# Fitting a minibinder to an HK97 gp10 family phage protein

The target, an HK97 gp10 family phage protein from Negativicutes: MGLEFSGLDALIQRLDEAEKKLPGARDNFLSQEAELVRGDAAELTPVDTGNLKIGWKKTGPNNGRIAIYNNVEYAAPVEFGHRLKNRKTKKWVTTGNGKIRFVPGRHMLRDAMQQRQDSFAEDAEDILKGLMP

The starting minibinder, 93 residues long: MSEEEREARAKKKRKKRKLQIKLDRLRAEALRDMEIIAGVGIDDDDPDNMTIEEWDRQDRENQRKNRAKILAAFDAVEEKVRKAVEEEEEAVE

In silico complex, binder last:
């Protein structure tokens, strides 16, 4: 009685190994990619912003997700842009033609995320292919 | 059909079912989420936050592209497994 179909048993074993390795490989990959984005966001942040540049942080990986953030109070207006406000009068600063003065955003996080986009997808695909038969 | 033939056929069917269950689990685990979530504080009442909507749209599109590539990788793996199962069945003849 032939008891083994060596091709099927080998495939089952390789999928068992992939299932065991995937969570760790994913977490390591996410941590590496997140550090690249965090570092790039910090690099793109102007030196004269002080605490903003050193304020970029990441979490650990959790269920295939990792977060990059900056909780410095003025991070959003620097990232997205903002209107100028006179500190003493509490009124918006205007140009000579009466339009509100807008300071363009620096887009540090957006650009850091975008720089990584193509390599992220390709590297994730390579990890999966390397784990699979 | 003899008892031995019935038992061999059942054993092979159980192995193919086990293989499919493992493929389904791997697909689900890979699709669970492979994403970087990023953000800074948002004040919904601030009119300067108009660019946040564009950023969110771009992030969702990037996540869609990433998921599509992961799914394509799993489709290729499933095709390789299907072909290996067919070859194993032909070799048993």
């Amino acid at each position: 009685m032939g008891l083994e179909f060596s091709g099927l048993d080998a495939l089952i074993q390789r999928l068992d190994e992939a299932e065991k390795k995937l969570p760790g490989a994913r977490d390591n990959f996410l941590s590496q990619e997140a550090e690249l984005v965090r570092g790039d966001a910090a690099e793109l942040t102007p030196v004269d912003t002080g605490n903003l540049k050193i304020g970029w942080k990441k979490t650990g990986p959790n269920n295939g997700r990792i977060a990059i953030y900056n909780n410095v109070e003025y991070a959003a207006p620097v990232e997205f842009g903002h209107r100028l406000k006179n500190r003493k009068t509490k009124k918006w600063v205007t140009t000579g033609n009466g339009k509100i003065r807008f300071v363009p955003g620096r887009h540090m996080l957006r650009d850091a995320m975008q720089q990584r986009q193509d390599s992220f997808a390709e590297d994730a695909e390579d990890i999966l292919k390397g784990l699979m038969p | 059909m003899s008892e031995e033939e019935r038992e061999a056929r059942a054993k092979k069917k159980r192995k193919k079912r086990k293989l499919q269950i493992k493929l389904d689990r791997l697909r689900a685990e890979a699709l669970r989420d492979m994403e970087i979530i990023a953000g800074v504080g948002i004040d919904d009442d601030d009119p300067d936050n108009m660019t946040i909507e564009e950023w969110d749209r771009q992030d969702r599109e990037n996540q869609r592209k990433n998921r599509a590539k992961i799914l394509a990788a799993f489709d290729a793996v499933e095709e390789k497994v299907r072909k290996a199962v067919e070859e194993e069945e032909e070799a048993v003849e």

The binder's strand pairs with the target's backbone from Gly64 to Ile68. Its first helix lies along target Leu8 to Arg26, its second follows the target's C-terminal region, and a loop reaches toward target Phe80 and Arg83.

All structures and binding effects here are computed predictions, not measurements. Each candidate adds mutations to the template, the best binder so far.

## Candidate 1

Problem: With Leu19Lys and Gly41Ala, is the binder predicted to hold the target as well as before?

Solution: No, it is predicted to hold less well, so the template stays. Binder Leu19 rests against target Leu11, Ile12 and Leu15, a greasy patch that probably suits lysine poorly. Binder Gly41 only grazes target Asn70 and Ala76. The candidate cannot be placed reliably, leaving its contacts unknown.

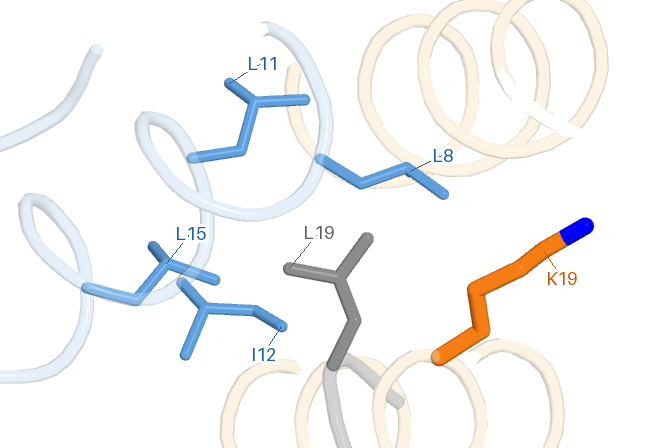
Leu19Lys, overlaid on the template's pose near target Leu11, Ile12 and Leu15, with the old side chain gray, the new orange and target residues blue. Dashes in these pictures mark polar contacts in a single prediction; some don't hold up in repeat predictions, and the text doesn't count them.

## Candidate 2

Problem: Do the loop mutations Asp48Tyr and Asn49Asp favour or disfavour predicted binding?

Solution: They greatly favour it in the model, and this becomes the template. Binder position 48 leaves target His82, Phe102 and a salt bridge with Arg83 to lay an aromatic ring against Ala76 and Phe80. Binder Asp49 also meets target Phe80, which asparagine only brushed. The loop probably sits more snugly, though either mutation could be responsible.

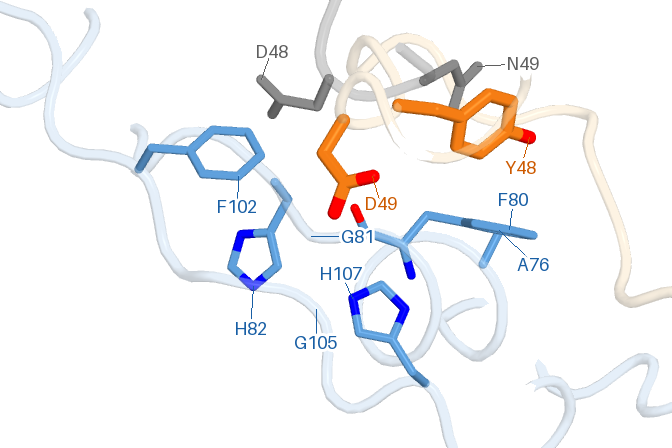
Asp48Tyr and Asn49Asp near target Ala76, Phe80, Phe102 and His107.

## Candidate 3

Problem: Is predicted binding better, worse or the same with Asn62Glu and Ala72Leu in the second helix?

Solution: Far worse in the model, and both are dropped. Binder Asn62 hydrogen-bonds to target Gln114 and Gln117, while binder Ala72 hardly reaches the target. Glutamate is longer and lacks the amide's hydrogen-bond donor, which may matter, but no trustworthy arrangement emerges to confirm this.

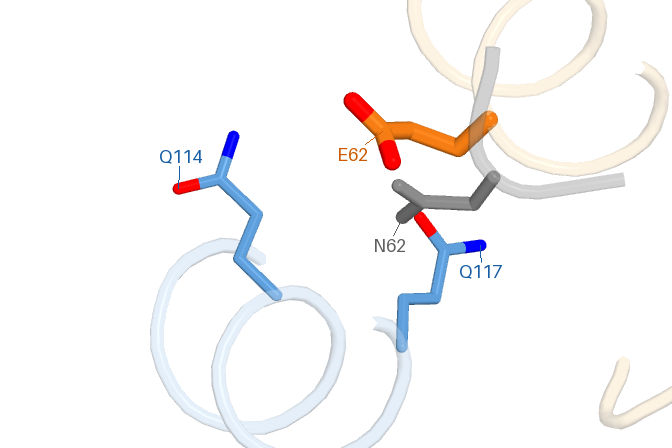
Asn62Glu beside target Gln114 and Gln117.

## Candidate 4

Problem: The candidate with Asn66His and Lys80Gln is predicted to bind about as well as the template. True or false?

Solution: False; predicted binding is far worse, and the template stands. Binder His66 still touches target Phe120 but lacks asparagine's hydrogen bond to Gln117. Binder Gln80 gives up lysine's bond to the backbone of target Pro133. Losing both links plausibly loosens the second helix.

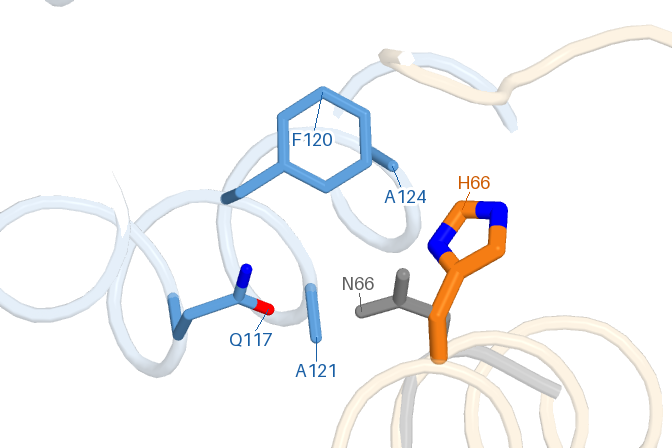
Asn66His near target Gln117 and Phe120.

## Candidate 5

Problem: What consequence do Met34Phe and Glu35Ile have for binding?

Solution: Predicted binding becomes stronger, and both join the template. Just before the strand, binder Phe34 keeps methionine's contacts with target Arg26, Ala124 and Leu128 and adds Leu22 and Phe29. Binder Ile35 retains the backbone pairing but forfeits glutamate's salt bridge to target Arg65. The ring may fill its largely hydrophobic pocket better, although neither mutation is tested alone.

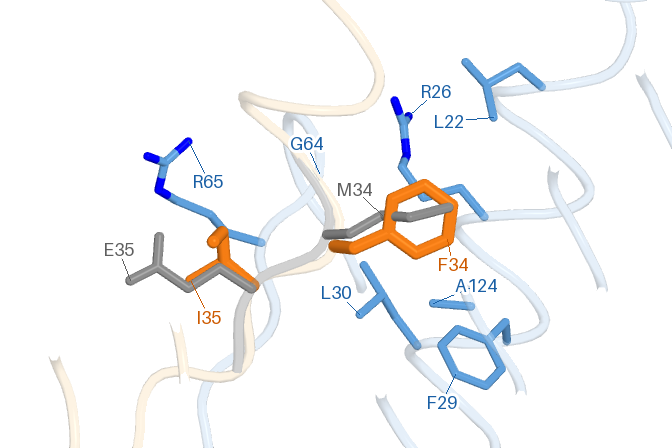
Met34Phe and Glu35Ile among target Leu22, Arg26, Phe29 and Arg65.

## Candidate 6

Problem: In which direction, if any, do Asp33Gly and Asp59Asn move binding?

Solution: No clear change is predicted, so the template is kept. Glycine removes the salt bridge from binder Asp33 to target Arg26, suggesting that this loop contact is dispensable. Binder position 59 has no lasting target contact with either side chain.

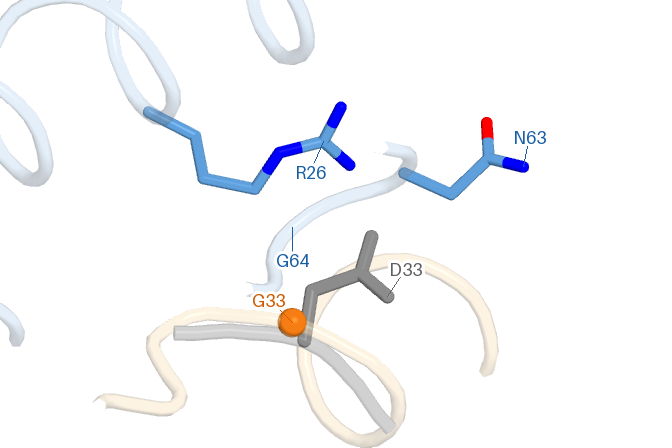
Asp33Gly near target Arg26, Asn63 and Gly64.

## Candidate 7

Problem: With Lys16Glu and Phe34Leu, is the binder expected to hold on as well as the template?

Solution: No, its predicted hold is much weaker, and neither is retained. Binder Leu34 touches target Leu30 and Phe120 but loses Leu22, Ala124, Leu128 and the backbone bond to Gly64. Leucine may be too small to span the pocket. Binder Lys16 only skimmed target Leu8, though its charge reversal could contribute.

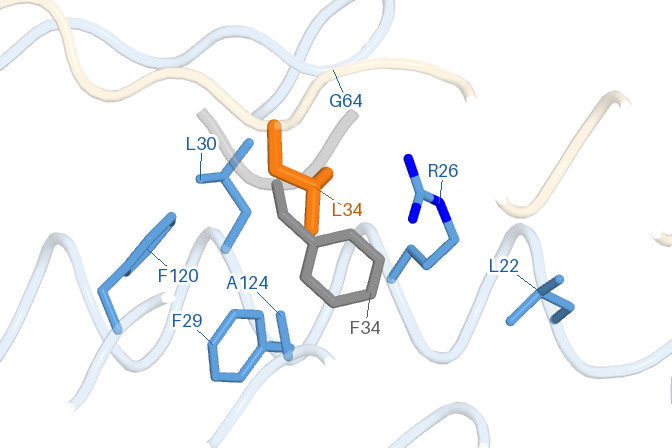
Phe34Leu among target Leu22, Phe29, Leu30 and Phe120.

## Candidate 8

Problem: Do Ile37Phe and Asn66Met favour binding or disfavour it?

Solution: They are predicted to disfavour it and are set aside. Binder Phe37 preserves the strand pairing but loses isoleucine's contact with target Arg65. Binder Met66 trades the hydrogen bond to target Gln117 for contacts with Ala121 and Ala124. The added nonpolar contact apparently fails to repay these losses.

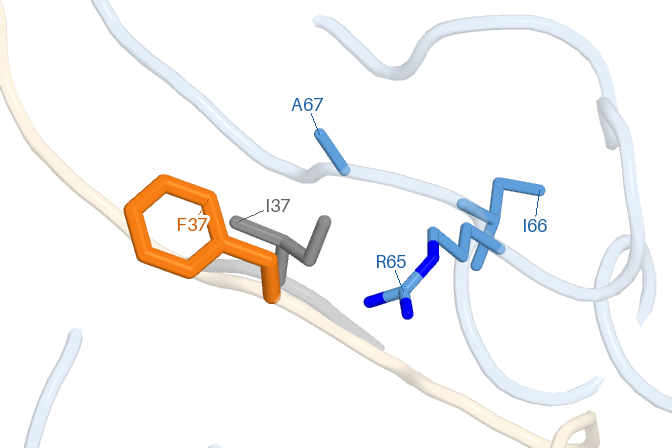
Ile37Phe beside target Arg65, Ile66 and Ala67.

## Candidate 9

Problem: Is the candidate with Gly41Pro and Tyr48Asp better than the template, worse or the same?

Solution: About the same by prediction, so nothing is carried forward. Binder Pro41 meets target Asn71, and the restored binder Asp48 touches target Phe102 instead of Phe80. This hints that Asn49Asp matters more than the tyrosine in candidate 2, unless proline compensates here.

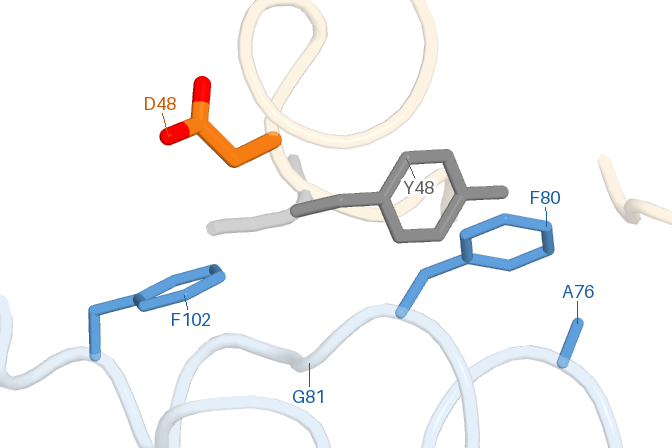
Tyr48Asp near target Phe80 and Phe102.

## Candidate 10

Problem: Lys15Leu and Ala73Glu together leave predicted binding about equal. True or false?

Solution: False; modelled binding is much worse, and the template remains. Binder Leu15 cannot form lysine's salt bridge to target Asp9. Binder Ala73 fits against target Glu125 and Leu128, whereas glutamate touches Lys129 and brings its negative charge close to Glu125. Lost attraction and new repulsion may both contribute.

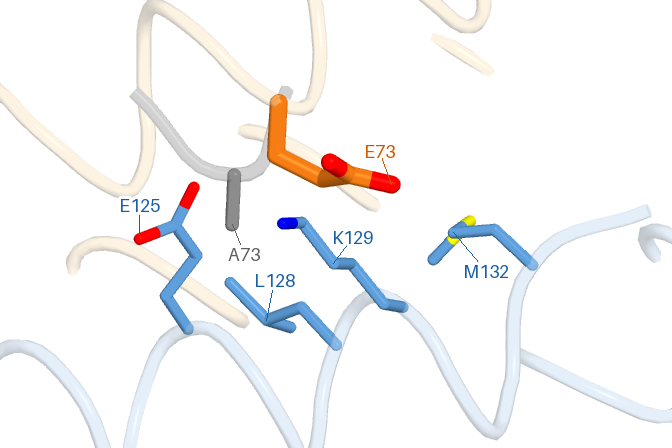
Ala73Glu beside target Glu125, Leu128 and Lys129.

## Candidate 11

Problem: What do Lys15Ile and Lys69Glu do to binding?

Solution: Predicted binding becomes far weaker, and both are discarded. In the template, binder Lys15 pairs with target Asp9, and binder Lys69 with target Glu122 and Glu125. Neither replacement can supply that positive charge. This is a likely cause, but the candidate's placement is too uncertain to show new contacts.

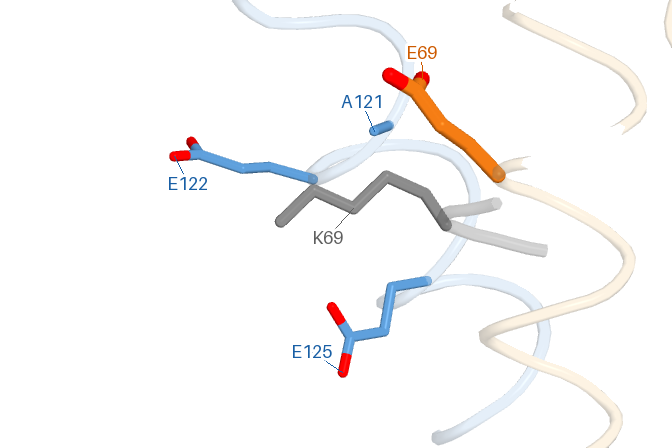
Lys69Glu near target Ala121, Glu122 and Glu125.

## Candidate 12

Problem: Which way, if at all, does binding shift with Phe34Tyr and Gly41Pro?

Solution: Sharply downward in the prediction, leaving the template in place. Like leucine, binder Tyr34 shifts to target Leu30 and Phe120, losing Leu22, Ala124, Leu128 and the Gly64 bond. Binder Pro41 again meets target Asn71. Since candidate 9 tolerates that proline, suspicion falls on tyrosine's hydroxyl in a mostly nonpolar pocket.

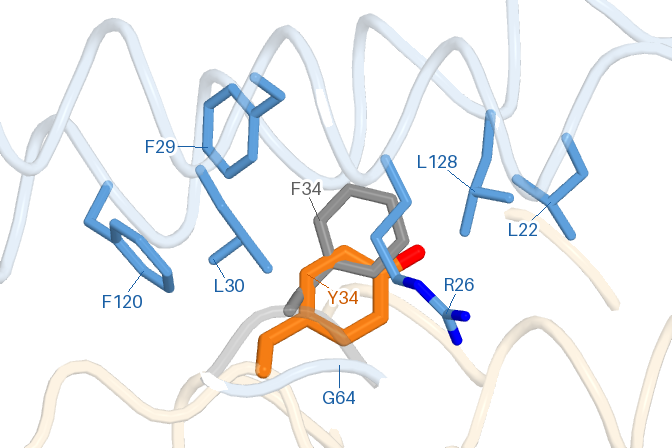
Phe34Tyr among target Leu22, Phe29, Phe120 and Leu128.

## Candidate 13

Problem: Does the binder keep its modelled hold with Phe74Met and Glu93Lys?

Solution: No, it is predicted to hold far less well, and neither is adopted. In the second helix, binder Phe74 leans on target Met132, which the flexible methionine scarcely reaches. Binder Phe34 also loses target Leu22, suggesting a wider shift. Binder position 93 makes no stable contact either way, although its charge could matter.

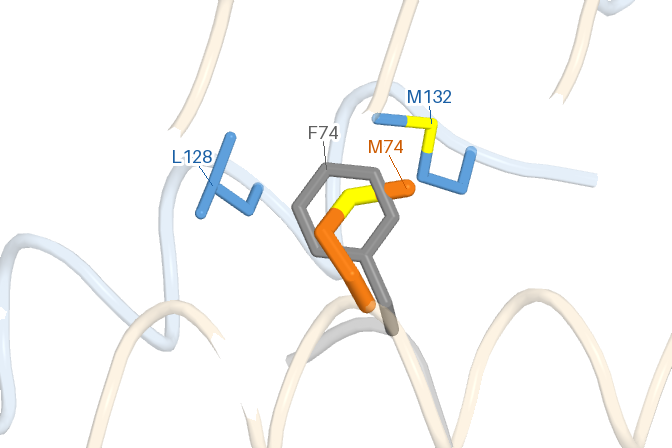
Phe74Met near target Leu128 and Met132.

## Candidate 14

Problem: Is binding favoured or disfavoured by Asp33His and Ile35Trp?

Solution: Disfavoured, the model predicts, so the template stays. Binder His33 exchanges the salt bridge with target Arg26 for a hydrogen bond to the Asn63 backbone. Binder Trp35 keeps isoleucine's contacts, while binder Ile37 loses target Ala67. Because candidate 6 tolerates losing that bridge, tryptophan's bulk is a plausible but unproven cause.

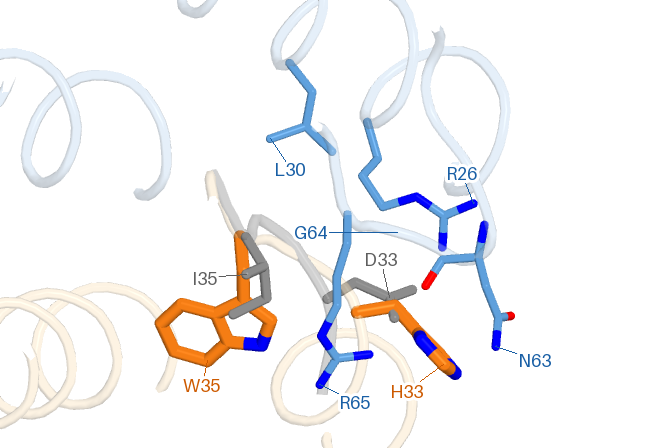
Asp33His and Ile35Trp near target Arg26, Asn63 and Arg65.

## Candidate 15

Problem: Do Ile36Leu and Asp49Glu make binding better, worse or the same?

Solution: Predicted binding is about the same, and neither is kept. On the strand, binder Leu36 retains target Ile68, Met113 and Phe120, swapping Glu33 and Ile66 for Ala34. Binder Glu49 loses aspartate's hydrogen bond to target His107 but adds a backbone bond to Gly81. Both preserve side-chain character, which may explain the tolerance.

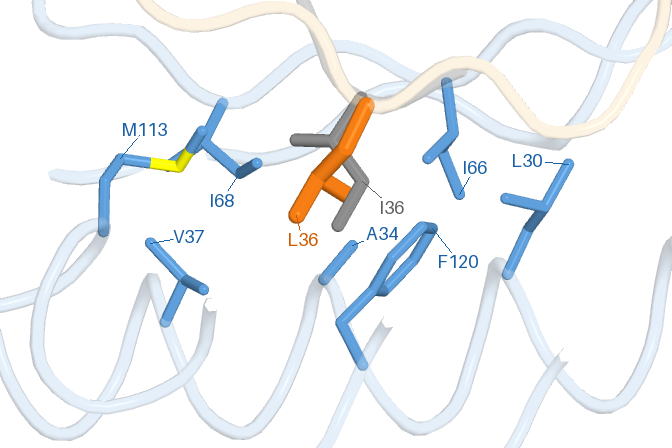
Ile36Leu among target Ala34, Ile68, Met113 and Phe120.

## Candidate 16

Problem: With Tyr48His and Glu93Leu, predicted binding roughly matches the template's. True or false?

Solution: True, they are about equal in the model, and the template is unchanged. Binder His48 keeps a ring against target Phe80 and adds a hydrogen bond to the Gly81 backbone, without evident benefit. Binder position 93 still has no steady partner.

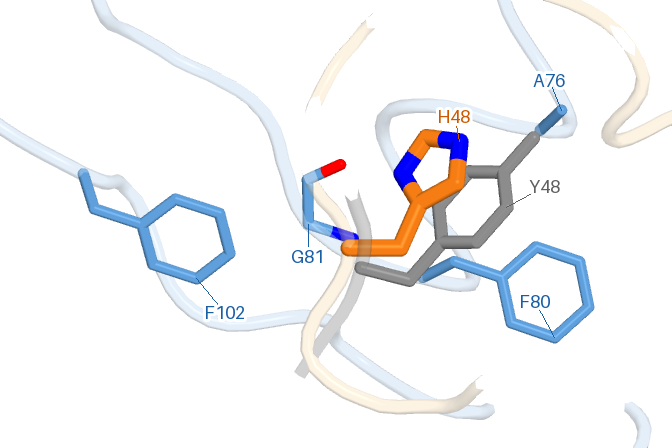
Tyr48His beside target Phe80 and Gly81.

## What the target wants

The best design is candidate 5, which carries Met34Phe, Glu35Ile, Asp48Tyr and Asn49Asp and is predicted to bind far better than the start.

Its sequence: MSEEEREARAKKKRKKRKLQIKLDRLRAEALRDFIIIAGVGIDDDDPYDMTIEEWDRQDRENQRKNRAKILAAFDAVEEKVRKAVEEEEEAVE

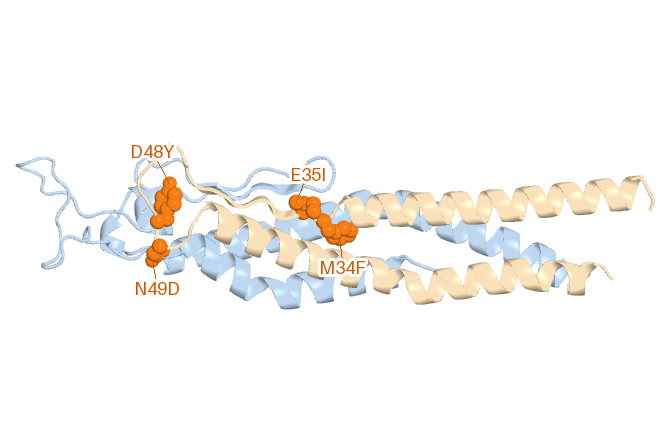
The final complex, with the target pale blue, the binder pale orange and side chains that differ from the start as orange spheres.

Because the mutations come in pairs, preferences at single positions are inferences. The predictions favour a binder strand paired with target Gly64 to Ile68, with aliphatic side chains at binder positions 35 to 37. Beside it, they favour phenylalanine at 34, reaching target Leu22, Phe29 and Leu128. In the binder's long loop, an acidic residue at 49 appears useful, while 48 accepts several side chains.

On the binder's helices, the predictions favour hydrophobic Leu19 and Phe74, hydrogen-bonding Asn62 and Asn66, and a small Ala73. They also favour binder Lys15 and Lys69 opposite the target's acidic residues, and binder Lys80 at the target's C-terminus.

Designs fare worse in the models when they put leucine or tyrosine at binder position 34, add bulky rings at 35 or 37, remove the helices' polar links, or place negative charge beside target Glu122 and Glu125.